# Designing a minibinder against a putative Nudix protein

The target is a putative Nudix/MutT family protein from Actinomycetes, or possibly one domain of it.

Target sequence: MYDRAGTGLVVITRAIEPAKGTVALPGGFVDHAEDWRHAVVRELREETGIDAESRDVRLADALSSPDGHLLLFGVLPTRPAAELPSSVPTDETDGRHILREPARLGFPLHTLAVRAWFEGRYQ

The starting binder has 66 residues: SADALDDDAAAGGAARLEVLVALEFPLTRENVDQFLEIVEEAERRHGLSPEQRRWFRRTVEELAAQ

Backbone model:
């Protein structure tokens, strides 16, 4: 069993609709003709200031959304918390936080994914 | 003391952090191969429910019929 108590999950507070003002995983849309691993890295940097390499992205999960779209969850290797950059203002986020326990997020599928992560299902 | 959820705190007492990023992936003719690779990998990592498998298959079939 892995010790999740020593590892936190990066989340943000949304500044835009839908679900403005709620906590969510970082993310967005894969752009036209964009590799999804690149989209992970792009959205992560835009919303949190965290840099990563697309080659390090792995698939954690893929779910069908109620709207008939694929919602996928990319995961990056753990990193020391000391490497977290200073806060980065964005038009789309009102804050960046570290989640230490399961919580309800503004989107049901994000809540599902976070719960699965804390249960060790995405190891 | 800062809230354990503050973005400038030492990660709320966590020694390490992990990043999970949620992406909407609109299926198009240009990215169907990538879509299929994602679905195959999801099956390998933890499986798909029979309902999810049917949904993903139907979605690709509907695109191909356009």
């Amino acid at each position: 069993m892995y010790d999740r108590a020593g590892t936190g999950l990066v989340v943000i507070t949304r500044a835009i609709e839908p679900a403005k003002g709620t906590v969510a995983l970082p993310g967005g849309f894969v752009d036209h003709a964009e590799d999804w691993r690149h989209a992970v890295v792009r959205e992560l940097r835009e919303e949190t200031g965290i840099d990563a390499e697309s080659r390090d992205v792995r698939l954690a999960d893929a779910l069908s959304s109620p709207d008939g779209h694929l919602l996928l969850f990319g995961v990056l290797p753990t990193r020391p918390a000391a490497e977290l950059p200073s806060s980065v203002p964005t038009d789309e986020t009102d804050g960046r936080h570290i989640l230490r326990e399961p919580a309800r997020l503004g989107f049901p599928l994000h809540t599902l994914a976070v719960r699965a992560w804390f249960e060790g299902r995405y190891q | 003391s800062a809230d354990a959820l503050d973005d400038d705190a030492a990660a709320g007492g966590a020694a390490r952090l992990e990043v999970l990023v949620a992406l909407e992936f609109p299926l198009t003719r240009e990215n169907v191969d990538q879509f299929l690779e994602i679905v195959e990998e999801a099956e390998r990592r933890h499986g798909l429910s029979p309902e999810q498998r049917r949904w993903f298959r139907r979605t690709v079939e509907e695109l191909a019929a356009q």

The site spans target strands around Gly8, Gly28 and Leu72 and helices bearing Trp36 and Trp117. One binder strand, residues 16 to 25, runs through it, while two binder helices lie alongside.

All structures and effects here come from computation, and none has been confirmed by experiment. Each candidate is compared with the template, the best design so far. Replacements are always in the binder, and three-letter names denote target residues unless marked as the binder's.

## 1. What follows from leucine 17 to valine, glutamate 18 to glutamine and leucine 23 to lysine?

Result: The predicted effect is negative. Lysine gains a salt bridge to Glu43 but gives up packing against Trp36 and Leu72 and approaches the like-charged Arg42. Glutamine loses the salt bridge to Arg4, and valine loses side-chain contact with Gly8. Putting charge among nonpolar residues is one plausible cost.

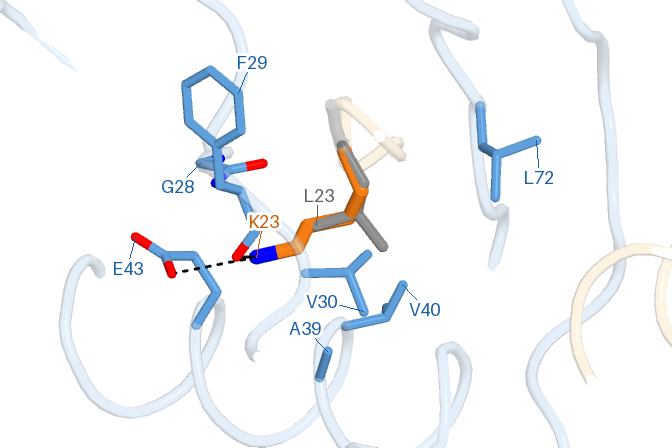
Leucine 23 to lysine near Val30, Val40 and Glu43, with the old side chain gray, the new one orange and target residues blue. Dashes in these pictures mark polar contacts in a single prediction; the discussion ignores those that don't recur across predictions.

## 2. What about glutamate 30 to aspartate with isoleucine 38 to leucine?

Result: The pair is predicted to be damaging. Aspartate still touches His32. Leucine keeps Trp36 and Leu72 but loses Leu59 and Leu70, suggesting that isoleucine's branching fits this hydrophobic patch better.

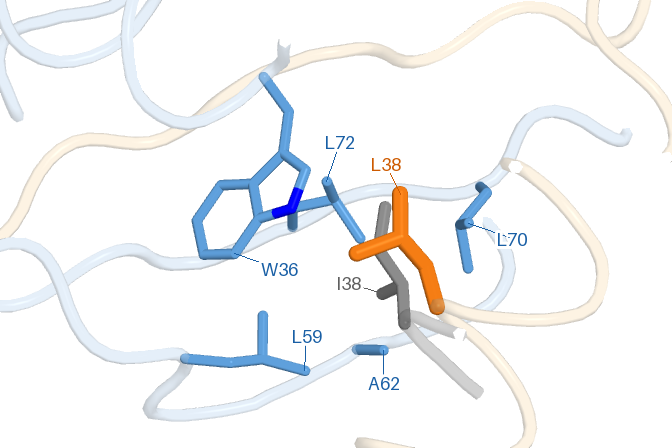
Isoleucine 38 to leucine beside Trp36, Leu59, Leu70 and Leu72.

## 3. How do alanine 22 to leucine, glutamate 24 to isoleucine and histidine 46 to glutamate fare?

Result: Their predicted effect is negative. Leucine trades Leu25 for Leu71, isoleucine adds Gly28 and His69, and glutamate leaves Ala60 and Asp61 for a salt bridge with Arg37. These exchanges reveal no clear cause.

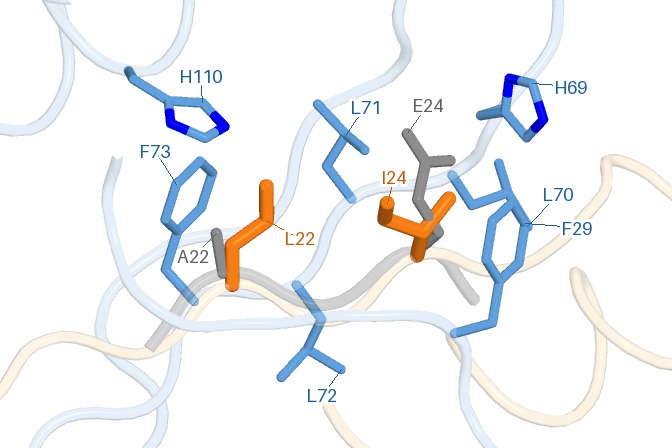
Alanine 22 to leucine and glutamate 24 to isoleucine near Phe29, Leu71 and Phe73.

## 4. What comes of aspartate 8 to glutamate, alanine 15 to histidine and alanine 42 to phenylalanine?

Result: The combination is predicted to be tolerated. Position 8 hardly meets the target, and position 15 keeps its backbone hydrogen bonds to Gly6 and Ala81. Phenylalanine adds packing against Leu59, Asp61 and Ala62 without net benefit.

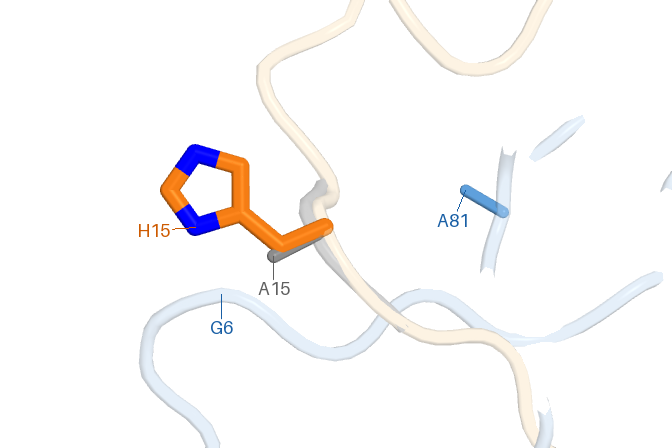
Alanine 15 to histidine beside Gly6 and Ala81.

## 5. What do alanine 9 to serine, glutamate 18 to aspartate and glutamate 41 to aspartate do?

Result: The predicted effect is neutral. The shorter acids lose salt bridges, to Arg4 from position 18 and Arg37 from position 41. Aspartate 18 hydrogen-bonds to Thr7 and Thr78 instead, perhaps compensating. Position 9 stays clear of the target.

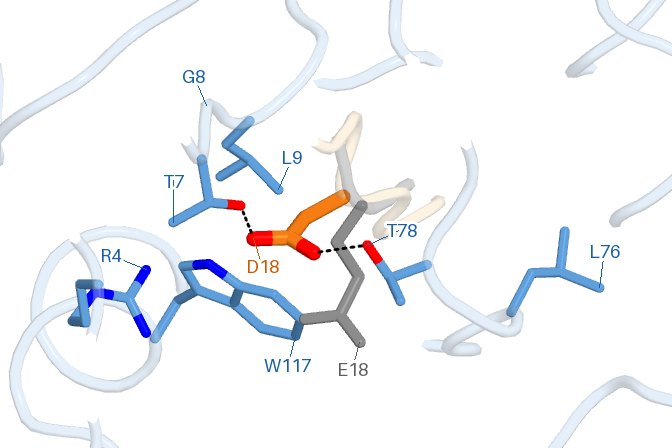
Glutamate 18 to aspartate among Arg4, Thr7, Thr78 and Trp117.

## 6. What happens with alanine 14 to serine and leucine 23 to tyrosine?

Result: This candidate is predicted to be severely damaging. Serine loses only glancing contacts. Tyrosine keeps leucine's neighbours, but the binder shifts and loses hydrogen bonds to Gly6 and Arg100. The ring may be too bulky for the original fit.

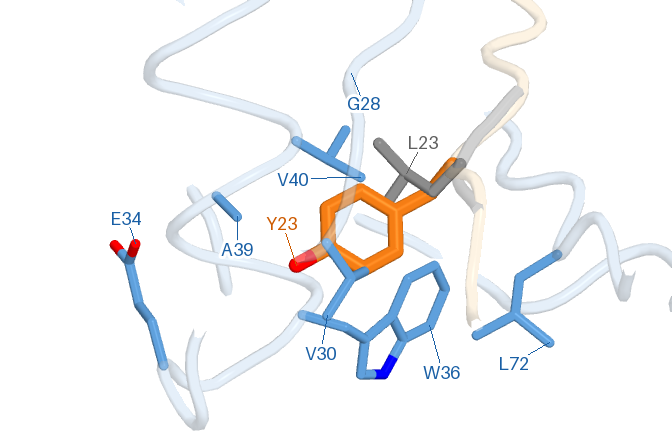
Leucine 23 to tyrosine among Val30, Trp36, Val40 and Leu72.

## 7. What about leucine 5 to phenylalanine with tryptophan 55 to asparagine?

Result: The pair is predicted to be tolerated. Phenylalanine settles against Val23 and Leu99, while asparagine gives up Ser64, Gly68 and His69. Either the changes cancel or these outlying contacts matter little.

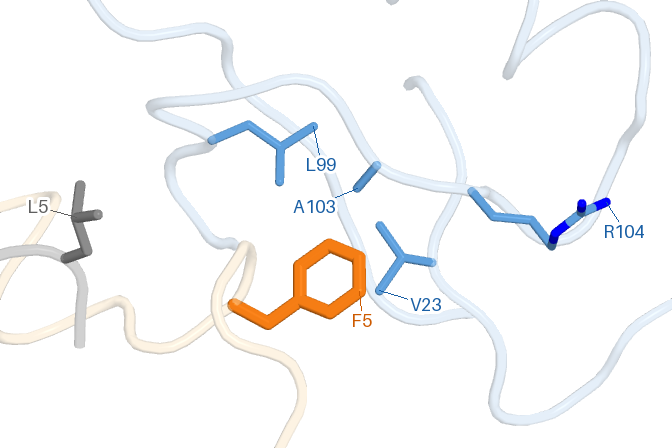
Leucine 5 to phenylalanine near Val23 and Leu99, with the old binder laid onto the new pose.

## 8. How do glutamate 24 to methionine and arginine 45 to leucine fare?

Result: The predicted effect is positive, and this candidate becomes the template. Methionine keeps the backbone bonds to Gly28 and Val30 and adds His69 to its packing against Phe29 and Leu71. Leucine drops arginine's hydrogen bonds but still touches Leu59. Both remove charge beside nonpolar surfaces, so either could account for the gain.

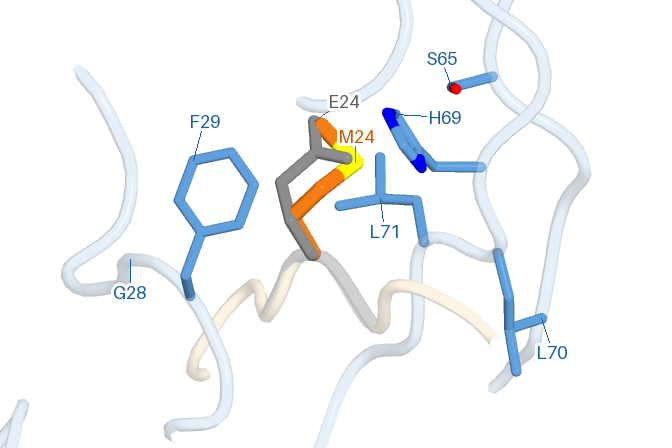
Glutamate 24 to methionine beside Phe29, His69 and Leu71.

## 9. What follows from leucine 23 to arginine with histidine 46 to asparagine?

Result: The predicted effect is strongly negative. Arginine abandons the hydrophobic cluster of Val30, Trp36, Ala39, Val40 and Leu72, loses the backbone bond to Leu72 and touches only Phe29. Asparagine keeps the bond to Ala60 but loses Asp61. The vacated cluster is the likelier cause.

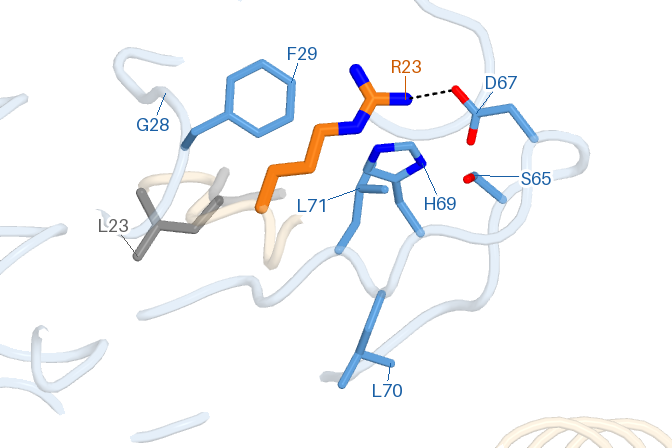
Leucine 23 to arginine near Phe29, His69 and Leu71.

## 10. What do arginine 16 to alanine, valine 21 to phenylalanine and leucine 45 to phenylalanine do?

Result: Together they are predicted to be damaging. Alanine loses Thr78 and Arg79, and phenylalanine 45 loses Leu59. Phenylalanine 21 additionally reaches Gly27 and Glu43, possibly crowding the space that valine fills beside Val40 and Leu44.

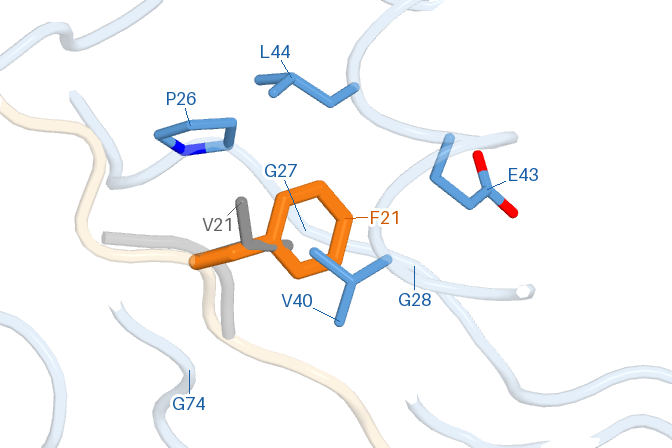
Valine 21 to phenylalanine among Pro26, Val40, Glu43 and Leu44.

## 11. What comes of arginine 16 to glutamate, alanine 22 to isoleucine and methionine 24 to isoleucine?

Result: The predicted effect is negative. Glutamate loses Gly6, Thr78 and Arg79. Both isoleucines keep their predecessors' partners, so contacts explain little there. As in candidate 3, however, position 22 grows beside Phe73 and His110, where room may be short.

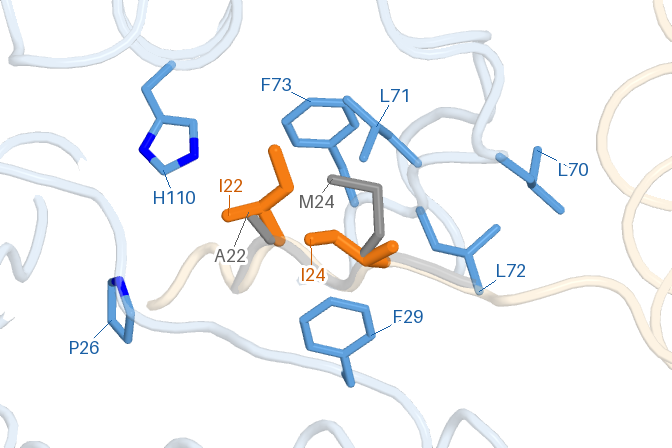
Alanine 22 to isoleucine and methionine 24 to isoleucine near Phe29, Phe73 and His110.

## 12. What happens with phenylalanine 25 to valine and tryptophan 55 to histidine?

Result: These replacements are predicted to be damaging. Valine retains Val30, Leu70 and Leu72 but no longer reaches Trp36. Histidine trades packing for hydrogen bonds to Asp61 and Ala62. Since candidate 7 tolerates losing the tryptophan, the smaller residue at 25 is the stronger suspect.

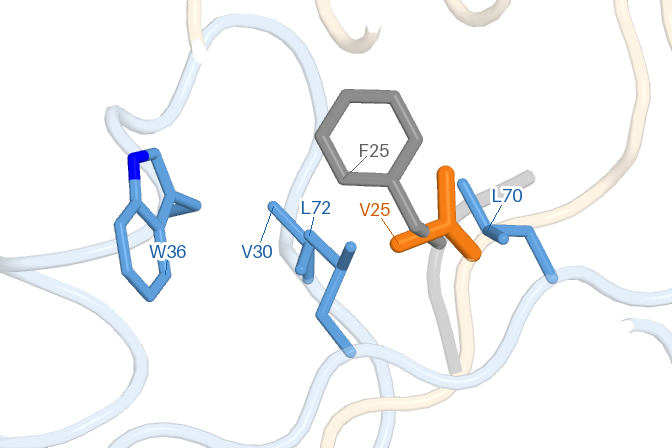
Phenylalanine 25 to valine among Val30, Trp36, Leu70 and Leu72.

## 13. What about glutamate 18 to aspartate with leucine 45 to phenylalanine?

Result: The predicted effect is negative. Aspartate again exchanges Arg4 for Thr7 and Thr78, as in the neutral candidate 5. Phenylalanine again loses Leu59, as in candidate 10, which points tentatively to position 45.

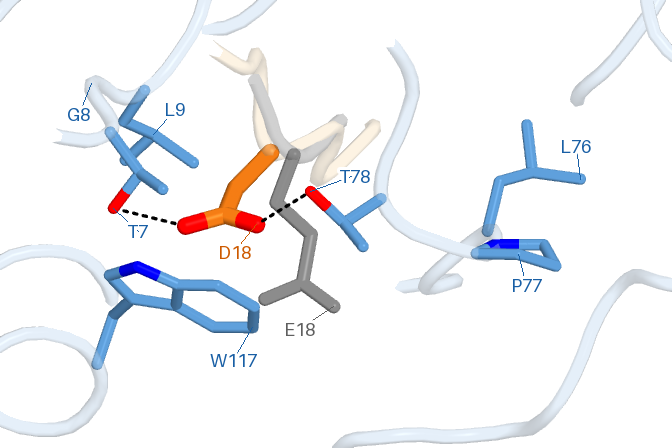
Glutamate 18 to aspartate near Thr7, Leu9, Thr78 and Trp117.

## 14. How do valine 19 to leucine and phenylalanine 25 to tryptophan fare?

Result: The pair is predicted to be damaging. Leucine adds Val10 and Ile50 to its contacts with Leu44 and Leu76, while tryptophan loses Trp36. Binder residues 15 and 16 lose backbone bonds to Gly6, so the extra bulk may disturb the strand's seating.

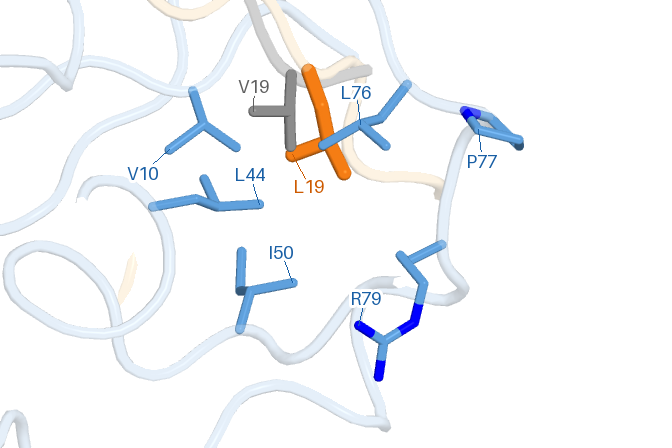
Valine 19 to leucine among Val10, Leu44, Ile50 and Leu76.

## 15. What follows from glycine 13 to isoleucine with leucine 20 to tyrosine?

Result: The predicted effect is negative. Position 13 scarcely contacts the target. Tyrosine gains Leu9, Ala60 and Trp117 but leaves Leu25, Phe73 and Ala113, suggesting that its rigid, polar-tipped ring fits this hydrophobic pocket poorly.

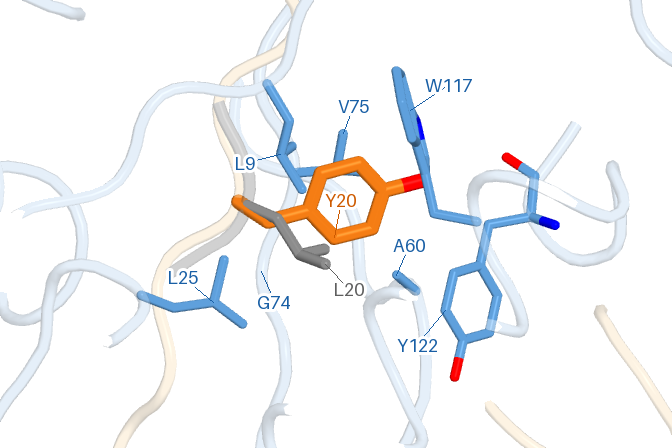
Leucine 20 to tyrosine among Leu9, Leu25, Trp117 and Tyr122.

## 16. What do glycine 12 to tyrosine and leucine 20 to lysine do?

Result: They are predicted to be damaging. Tyrosine trades a backbone bond to Arg100 for packing against Ala82. Lysine touches Leu9, Val75 and Trp117 but loses Leu25, Phe73, Ala113 and Tyr122. Its charge finds no partner, a likely penalty here.

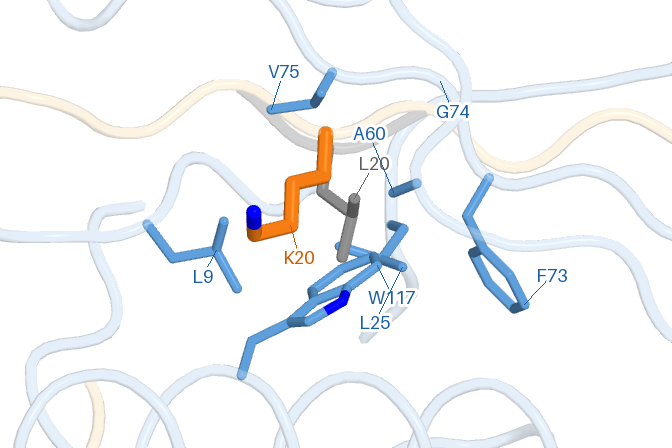
Leucine 20 to lysine near Leu9, Phe73, Val75 and Trp117.

## 17. What comes of arginine 16 to glutamate, leucine 20 to methionine and alanine 42 to lysine?

Result: The combination is predicted to be advantageous and becomes the template. Flexible, nonpolar methionine keeps all of leucine's partners and adds Leu9, Val114 and Trp117. Where alanine only grazes the target, lysine forms a salt bridge with Asp61 and a hydrogen bond to the Ala62 backbone. Either could drive the gain, while glutamate retains only its backbone pairing with Gly8.

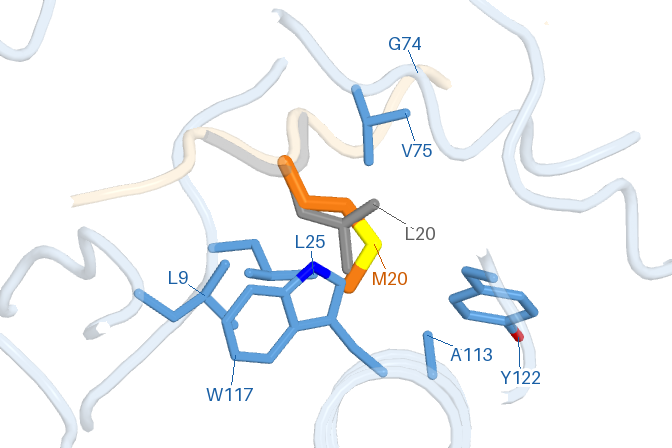
Leucine 20 to methionine among Leu9, Leu25, Ala113, Trp117 and Tyr122.

## 18. What happens with alanine 15 to arginine and glutamate 16 to arginine?

Result: The predicted effect is neutral, so the template stays. Both residues regain backbone bonds to Gly6, and arginine 16 recovers Thr78 and Arg79. These contacts appear to count for little.

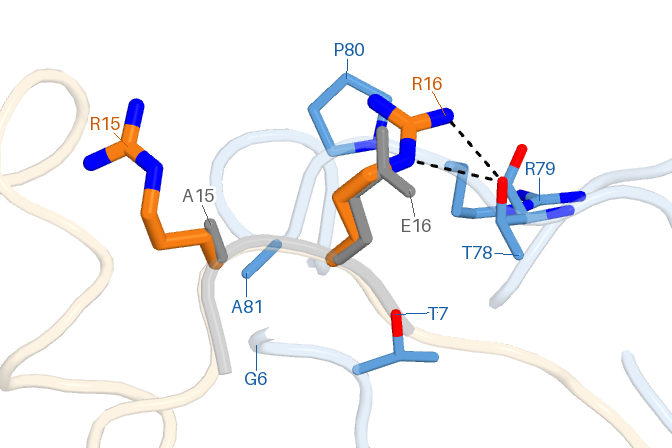
Alanine 15 to arginine and glutamate 16 to arginine near Gly6, Thr78, Arg79 and Ala81.

## What does this target want from a binder?

Candidate 17 is the best overall, with a confidently modelled interface and a large predicted advantage over the start. It carries glutamate 16, methionine 20, methionine 24, lysine 42 and leucine 45.

Final sequence: SADALDDDAAAGGAAELEVMVALMFPLTRENVDQFLEIVEEKERLHGLSPEQRRWFRRTVEELAAQ

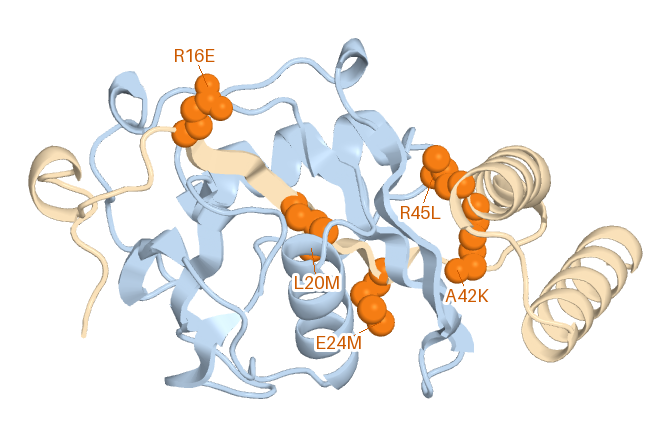
The final complex, with the target pale blue, the binder pale orange and side chains that differ from the start as orange spheres.

Every candidate combines replacements, so preferences at single positions are inferences. The predictions favor a binder strand that pairs its backbone with the target on both sides and carries closely fitted hydrophobic side chains. On the binder, that means leucine at 17 and 23, valine at 19 and 21, alanine at 22, phenylalanine at 25 and flexible methionine at 20 and 24. An acid at 18 suits the polar surroundings of Arg4 and Thr78.

On the binder's first helix, they favor isoleucine 38 against Trp36 and Leu72, lysine 42 opposite Asp61, and leucine 45 against Leu59. Positions 15 and 16 look permissive.

Above all, the predictions favor keeping charge and aromatic rings away from positions 20 and 23. They also lean against extra bulk at 19, 21 and 22 and phenylalanine at 45, even when a larger side chain adds contacts.